The target is a bacterial polymerase beta nucleotidyltransferase domain-containing protein.

Target sequence: MQQSTIVHDLSTVSNRRRILDRELERCLNLLLEHGDPEKVILFGTLAHGTIHEWSDIDLVVVEETSLPFFRRLKRLRKLLRPRVAMDIVMYTPVEFERLCAERSFFQEEILAKGKTLYEREN

Starting antibody Fv, numbered sequentially along each chain: VH: QVQLVQSGAEVKKPGSSVKVSCKASGGNFATLTISWVRQAPGQGLEYLGYIRFKTDDTRYNQKFKGRVTITADKSTSTAYMELSSLRSEDTAVYYCAREEEILLYGPYQSYWGQGTMVTVSS VL: DVVMTQSPLSLPVTLGQPASISCRSSQSLVRIDYPEDLYWFQQRPGQSPRRLIYKVSNRVSGVPDRFSGSGSGTDFTLKISRVEAEDVGVYYCMQSTHNPRTFGQGTKLEIK

Folding the sequences together gives this model.
């Protein structure tokens, strides 16, 4: 194993983190400017895991809407035009509260391990 | 970065109204929410209400419902709090404060105006 | 309205010693999507209030690490590990889980 190989691998991970951080900032600004989110939460490996060159962004957006669930994804993808792999989902406040009460995934991966990027004060 | 500048002190007679301004500069306009808090001489803090600039959504402390009106002028980034039917008990310093923060790229910050003394006396 | 009760209301402390301020709410502040909406404010003499702690235990930017918040449900505590002269002032807790937002009565911290 050569020094150049080790430096290259570390540089690749470091570059991936910078790319993901910039994309996250861009997406958060778009969500806040063009929507009315109550809360935005990052979860998954970027929130609590080890970053790899193929790591992606996982977001929950809590926002009041009358759109059916799958139309929200279409709107979000059109707005954000993600530049990296991204899983993004929107719930209304009532839906999110119910999921947090009833589903262990939401309790553990979203609430306990997630990173709140934005939250409106009550 | 963010600054809140309030209008000057006022002396008012009972039964009249007062309108205090709070000009916000800096920060992310998309998340601008201004709350109002008052403090009677030698007393604690009392919440009045808030306004979200993006949506004009307001919420009032029900104690003051009917007497408090909070508005915003988006073109000047200025919030207003009007208190009507003034009583001597309304003598206080009135503060505006910015409520919400983007948590992604920095530590949470606290922004308050300098306060506006409103004196109600005959 | 949710009543926030602070104890003590007056807190003389020897410089360099710890201080502890209790805040109790008349209703639970527990949220499904915790942490609770419980905040601490400091008002130094002659100044506007400033937020010290947000969401029970998170320090606002520029707040020294000698300040810490804890608690849950109805019982919350602000601690200062070593009181300094600049810590003189009145401390308020506030809840925003329930409308309207309500403050505690304040705790006046003084150096004795």

All structures and changes in binding reported here are computed, not measured.

## Variant 1: light-chain Y39D

Light-chain Y39 rests against target E121 in the starting design, the first parent. As a result of Y39D, predicted affinity decreases sharply. No reliable complex emerges for this variant. The substitution probably costs both the ring's packing and charge compatibility, since it would put an acid beside E121.

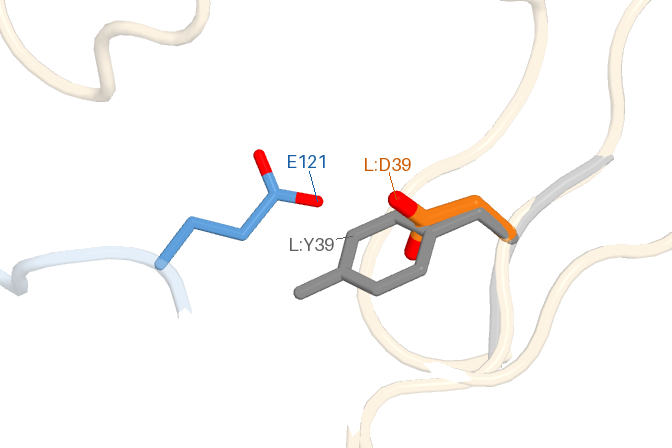
Light-chain Y39D laid onto the parent's pose near target E121, with the old side chain gray, the new one orange and the target blue. Dashes in these pictures mark polar contacts in a single prediction; the text follows the consensus of the predictions, so the two can differ.

## Variant 2: light-chain D37R

Light-chain D37 sits close to another acid, target E119. Next to the parent, the D37R variant is predicted to bind the target better. The arginine forms a salt bridge with E119 and a hydrogen bond to the target R120 backbone. Turning repulsion into attraction likely outweighs losses elsewhere, including the salt bridge from light-chain D33 to target K39. This variant becomes the parent.

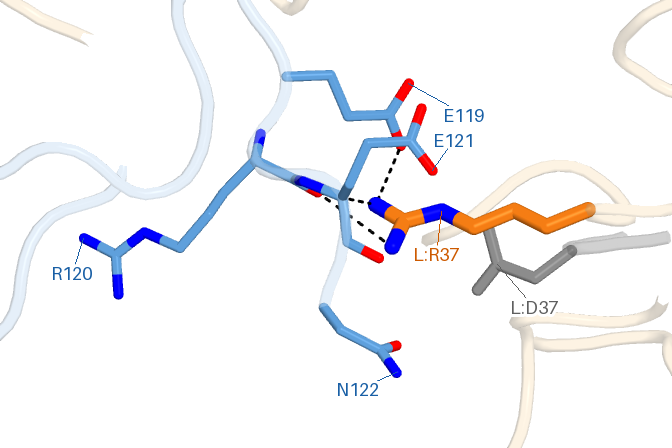
Light-chain D37R with target E119, R120, E121 and N122.

## Variant 3: heavy-chain E101D

Heavy-chain E101, in CDR-H3, lies against target Y118, R120 and E121, hydrogen bonding to Y118 and the backbones of E119 and E121. The E101D variant is modelled to bind less tightly than the parent. Aspartate keeps the backbone pairing with E119 but loses the other hydrogen bonds, and its charge sits near E121. The shorter side chain apparently cannot reach the same partners.

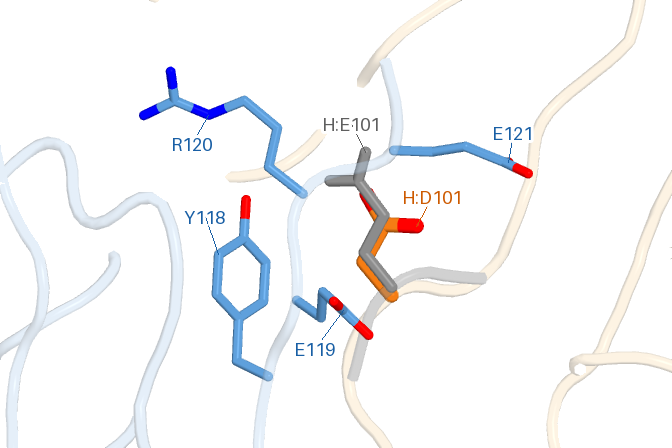
Heavy-chain E101D with target Y118 through E121.

## Variant 4: light-chain R101P

Light-chain R101, in CDR-L3, only grazes target E121 and N122. Predicted binding under R101P is severely impaired, and the variant has no dependable bound structure. Such light contacts do not explain so large a loss. The arginine may support the loop or supply useful positive charge.

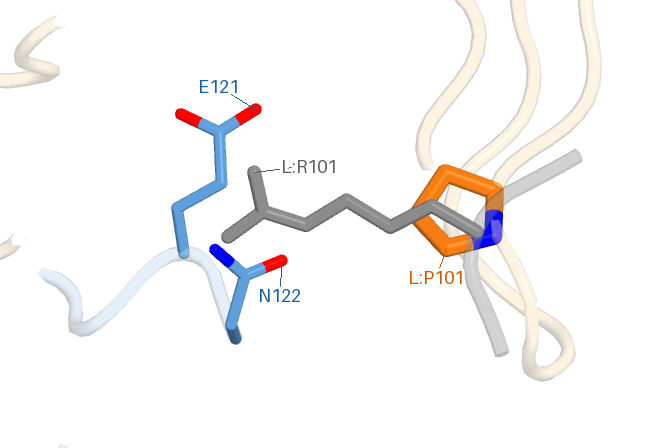
Light-chain R101P with target E121 and N122.

## Variant 5: heavy-chain L104R, light-chain D33H and Y34K

Heavy-chain L104 nestles against target L24, E25 and L28. Light-chain D33 contacts target K39, F96, E97 and C100, while light-chain Y34 touches K39 and hydrogen bonds to target E38. As a result of the three substitutions, computed affinity decreases.

The histidine shifts to target C100, Q107 and L111. The arginine leaves the helix contacts for target L117 and approaches target R17, while the lysine sits near K39. Lost hydrophobic packing and repulsion between positive charges are plausible causes, but no single substitution can be blamed.

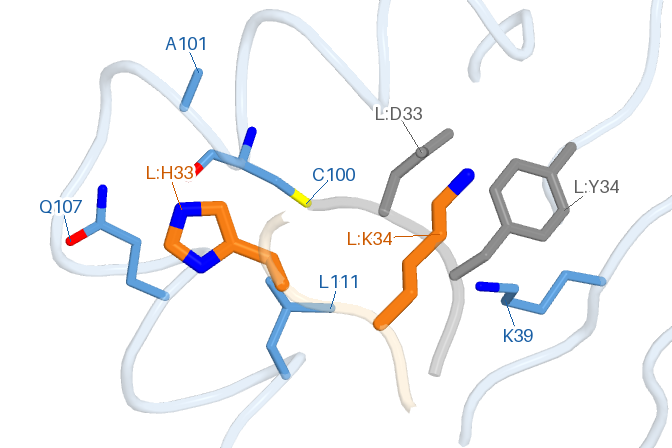
Light-chain D33H and Y34K with target K39, C100, Q107 and L111, the parent laid onto the variant's pose.

## Variant 6: light-chain R101S

Serine now replaces light-chain R101, at the fringe of target E121 and N122. Next to the parent, the R101S variant is predicted to bind far worse, and it cannot be placed on the target with confidence. Serine lacks proline's backbone constraints, so the shared result suggests that losing arginine is itself the problem.

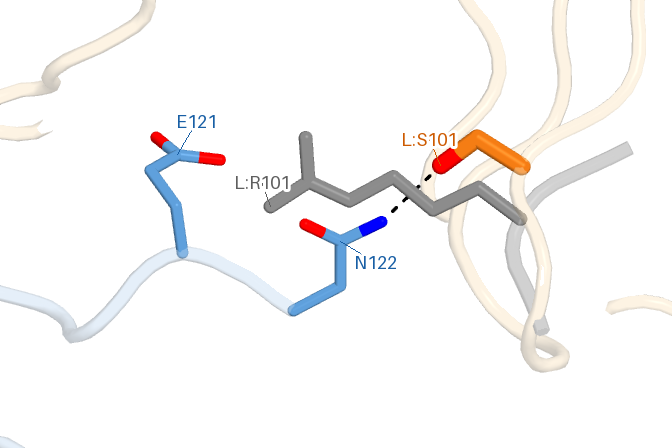
Light-chain R101S with target E121 and N122.

## Variant 7: heavy-chain I102L

Heavy-chain I102, in CDR-H3, leans on target L32. The I102L variant is expected to bind about as tightly as the parent. Leucine contacts target L28 instead, one helical turn away, which looks like an even exchange of hydrophobic contacts. The parent keeps isoleucine.

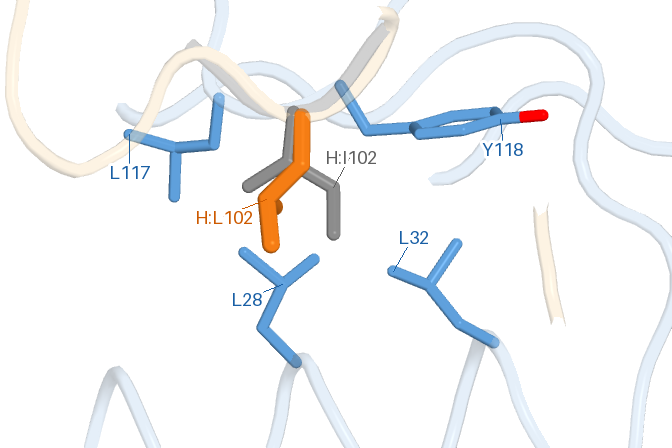
Heavy-chain I102L with target L28, L32, L117 and Y118.

## Variant 8: heavy-chain E101N and I102E, light-chain R101L

Heavy-chain E101 engages target Y118 through E121, heavy-chain I102 touches target L32, and light-chain R101 skims the target's last two residues. Modelled binding under these substitutions is greatly impaired, with no trustworthy complex to inspect. Removing the arginine could suffice, given variants 4 and 6, although an acid beside L32 and altered hydrogen bonding from the asparagine may contribute.

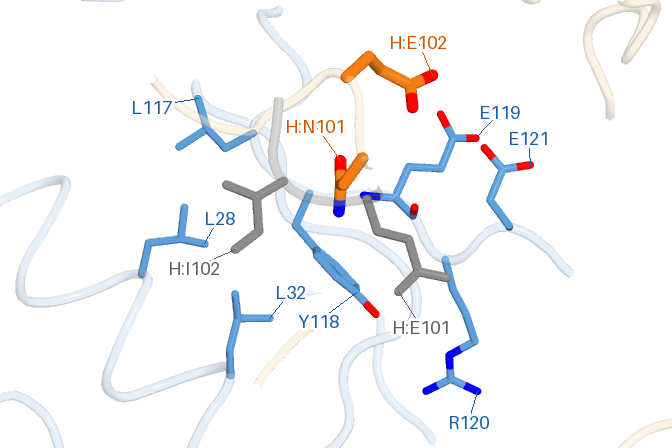
Heavy-chain E101N and I102E laid onto the parent's pose, with target L28, L32 and L117 through E121.

## Variant 9: heavy-chain E101R

This substitution reverses the charge of heavy-chain E101, the hydrogen-bond partner of target Y118 and the nearby backbone. As a result of E101R, predicted affinity decreases. Arginine makes only glancing contact with target E119, and the position's hydrogen bonds disappear. Together with E101D, this suggests that glutamate's precise fit matters more here than complementing nearby acids.

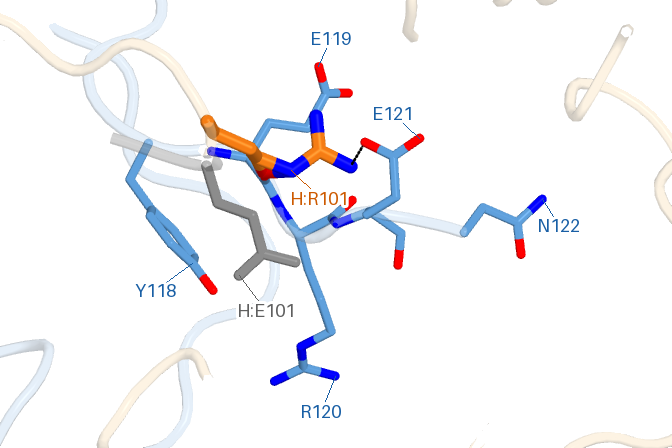
Heavy-chain E101R with target Y118 through N122.

## Variant 10: light-chain K55Y

Light-chain K55, in CDR-L2, forms a salt bridge with target E119. Next to the parent, the K55Y variant is computed to bind worse. Tyrosine still hydrogen bonds to E119, but a neutral hydroxyl probably makes a poor substitute for the charge pair.

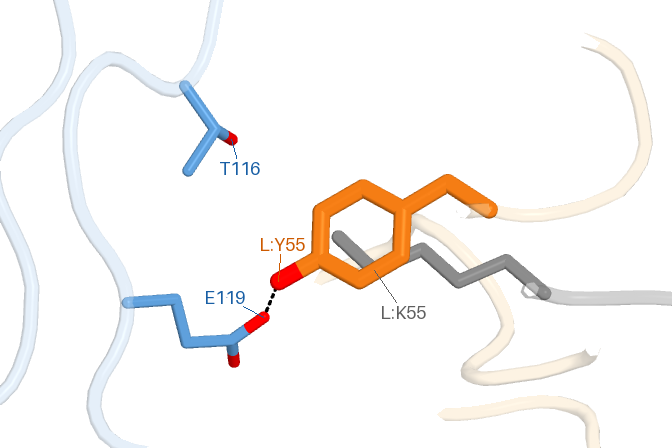
Light-chain K55Y with target T116 and E119.

## Variant 11: heavy-chain L103Y, light-chain I32P and N99F

Heavy-chain L103 lies along target T116 and L117, pairing with the L117 backbone. Light-chain I32 touches target C100 and A101, and light-chain N99 hydrogen bonds to target N122. The combined variant is predicted to bind more tightly than the parent.

Tyrosine preserves the strand contacts, proline meets target E97 and A101, and phenylalanine gives up the hydrogen bond and only brushes N122. The contacts offer no clear explanation. A broader surface on the strand or a stiffer CDR-L1 might help, but the effects are not separated. All three substitutions pass into the new parent.

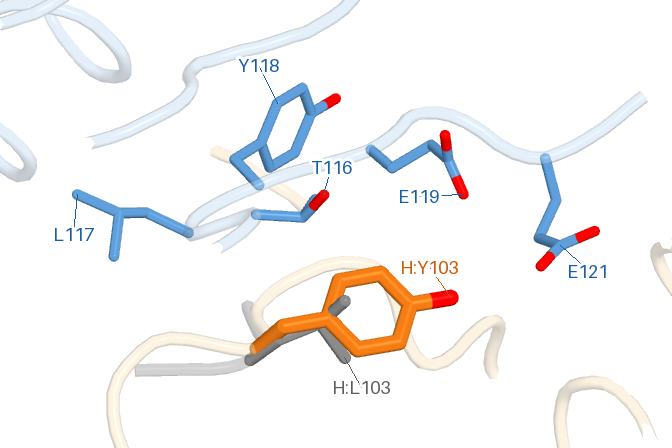
Heavy-chain L103Y with target T116 through E119 and E121.

## Variant 12: light-chain Y34G

Light-chain Y34, in CDR-L1, now makes only marginal contact with target K39 and E119. Predicted binding under Y34G is improved. Glycine has no persistent target contact, and its loop neighbours lose their packing against target C100 and A101. Elsewhere, heavy-chain A30 meets target L32 and heavy-chain R59 hydrogen bonds to target N122. Removing a little-used ring may let the Fv settle differently. This variant becomes the parent.

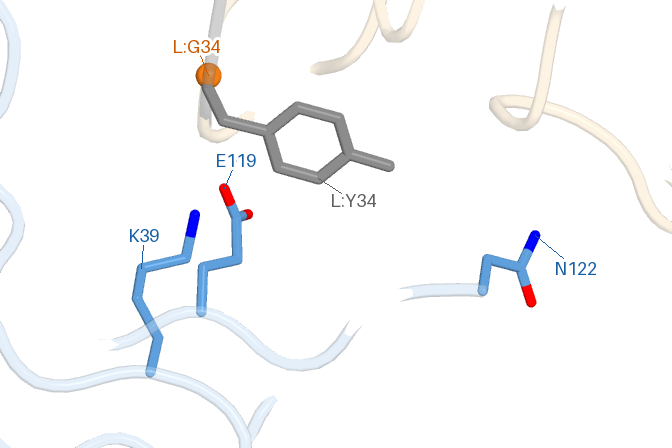
Light-chain Y34G with target K39, E119 and N122.

## Variant 13: heavy-chain Y103E

Heavy-chain Y103 covers target T116, L117 and Y118 and pairs with the L117 backbone. With Y103E, modelled affinity holds. Glutamate retains the T116 and L117 contacts, though it loses Y118 and brings its charge near target E119. Leucine, tyrosine and glutamate all make the same backbone hydrogen bond, which may explain the tolerance. The parent keeps tyrosine.

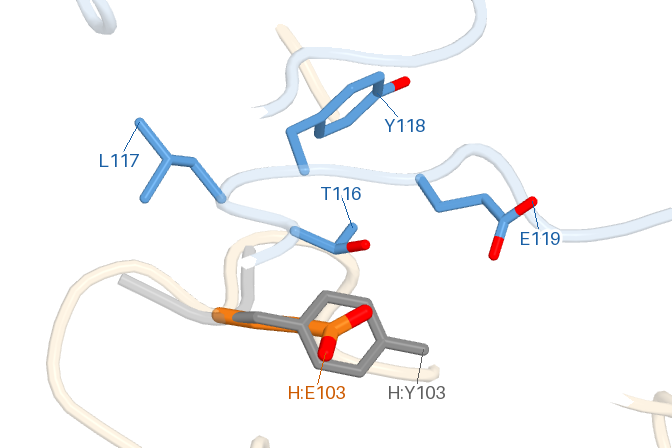
Heavy-chain Y103E with target T116 through E119.

## Variant 14: light-chain D33G

In this parent, light-chain D33 makes a salt bridge and a backbone hydrogen bond to target K39, and presses against target F96 and the similarly charged E97. Next to the parent, the D33G variant is predicted to bind about equally well. Glycine keeps only the backbone bond. Relief of repulsion and a new hydrogen bond from heavy-chain Y108 to target E121 may offset the losses. The substitution is not carried forward.

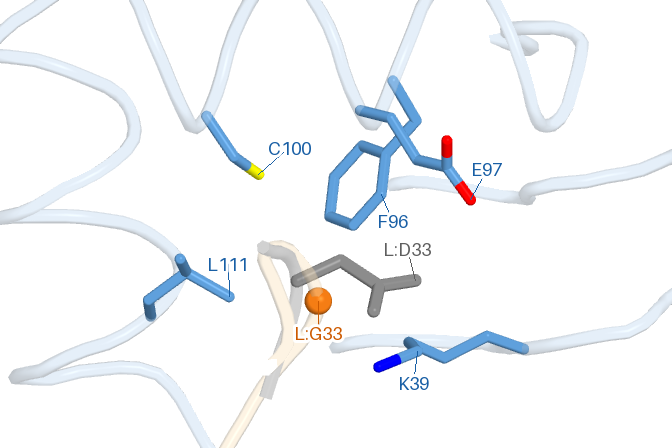
Light-chain D33G with target K39, F96, E97, C100 and L111.

## Final design

Variant 12 is the best of the series, with far better predicted binding than the start. It carries heavy-chain L103Y and light-chain I32P, Y34G, D37R and N99F.

Final sequence: VH: QVQLVQSGAEVKKPGSSVKVSCKASGGNFATLTISWVRQAPGQGLEYLGYIRFKTDDTRYNQKFKGRVTITADKSTSTAYMELSSLRSEDTAVYYCAREEEIYLYGPYQSYWGQGTMVTVSS VL: DVVMTQSPLSLPVTLGQPASISCRSSQSLVRPDGPERLYWFQQRPGQSPRRLIYKVSNRVSGVPDRFSGSGSGTDFTLKISRVEAEDVGVYYCMQSTHFPRTFGQGTKLEIK

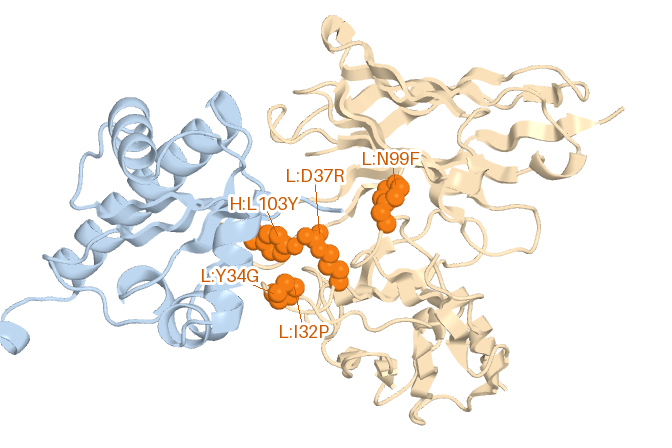
The whole final complex, with the target pale blue, the binder pale orange and side chains that differ from the start as orange spheres.

## What the target wants

The predictions favor a binder that follows the target's last strand and tail. Heavy-chain residues 101, 103 and 104 pair their backbones with target L117 and E119. At heavy-chain 101, glutamate is preferred over aspartate or arginine, while heavy-chain 103 accepts quite different side chains.

Around target E119 and E121, the models favor positive charges and hydrogen-bond donors from the light chain: R37, K55 and Y39. An acid at light-chain 37 or 39 is best avoided, as is trading K55 for tyrosine. Light-chain R101 is worth keeping despite its sparse contacts, since every variant lacking it fares far worse.

Against the target helix bearing L24, L28 and L32, the predictions favor hydrophobic side chains: isoleucine or leucine at heavy-chain 102 and leucine at heavy-chain 104. Charges there look unfavorable, though they appear only in combined variants. CDR-L1 needs less bulk at its tip, where glycine is tolerated at light-chain 33 and preferred to tyrosine at light-chain 34.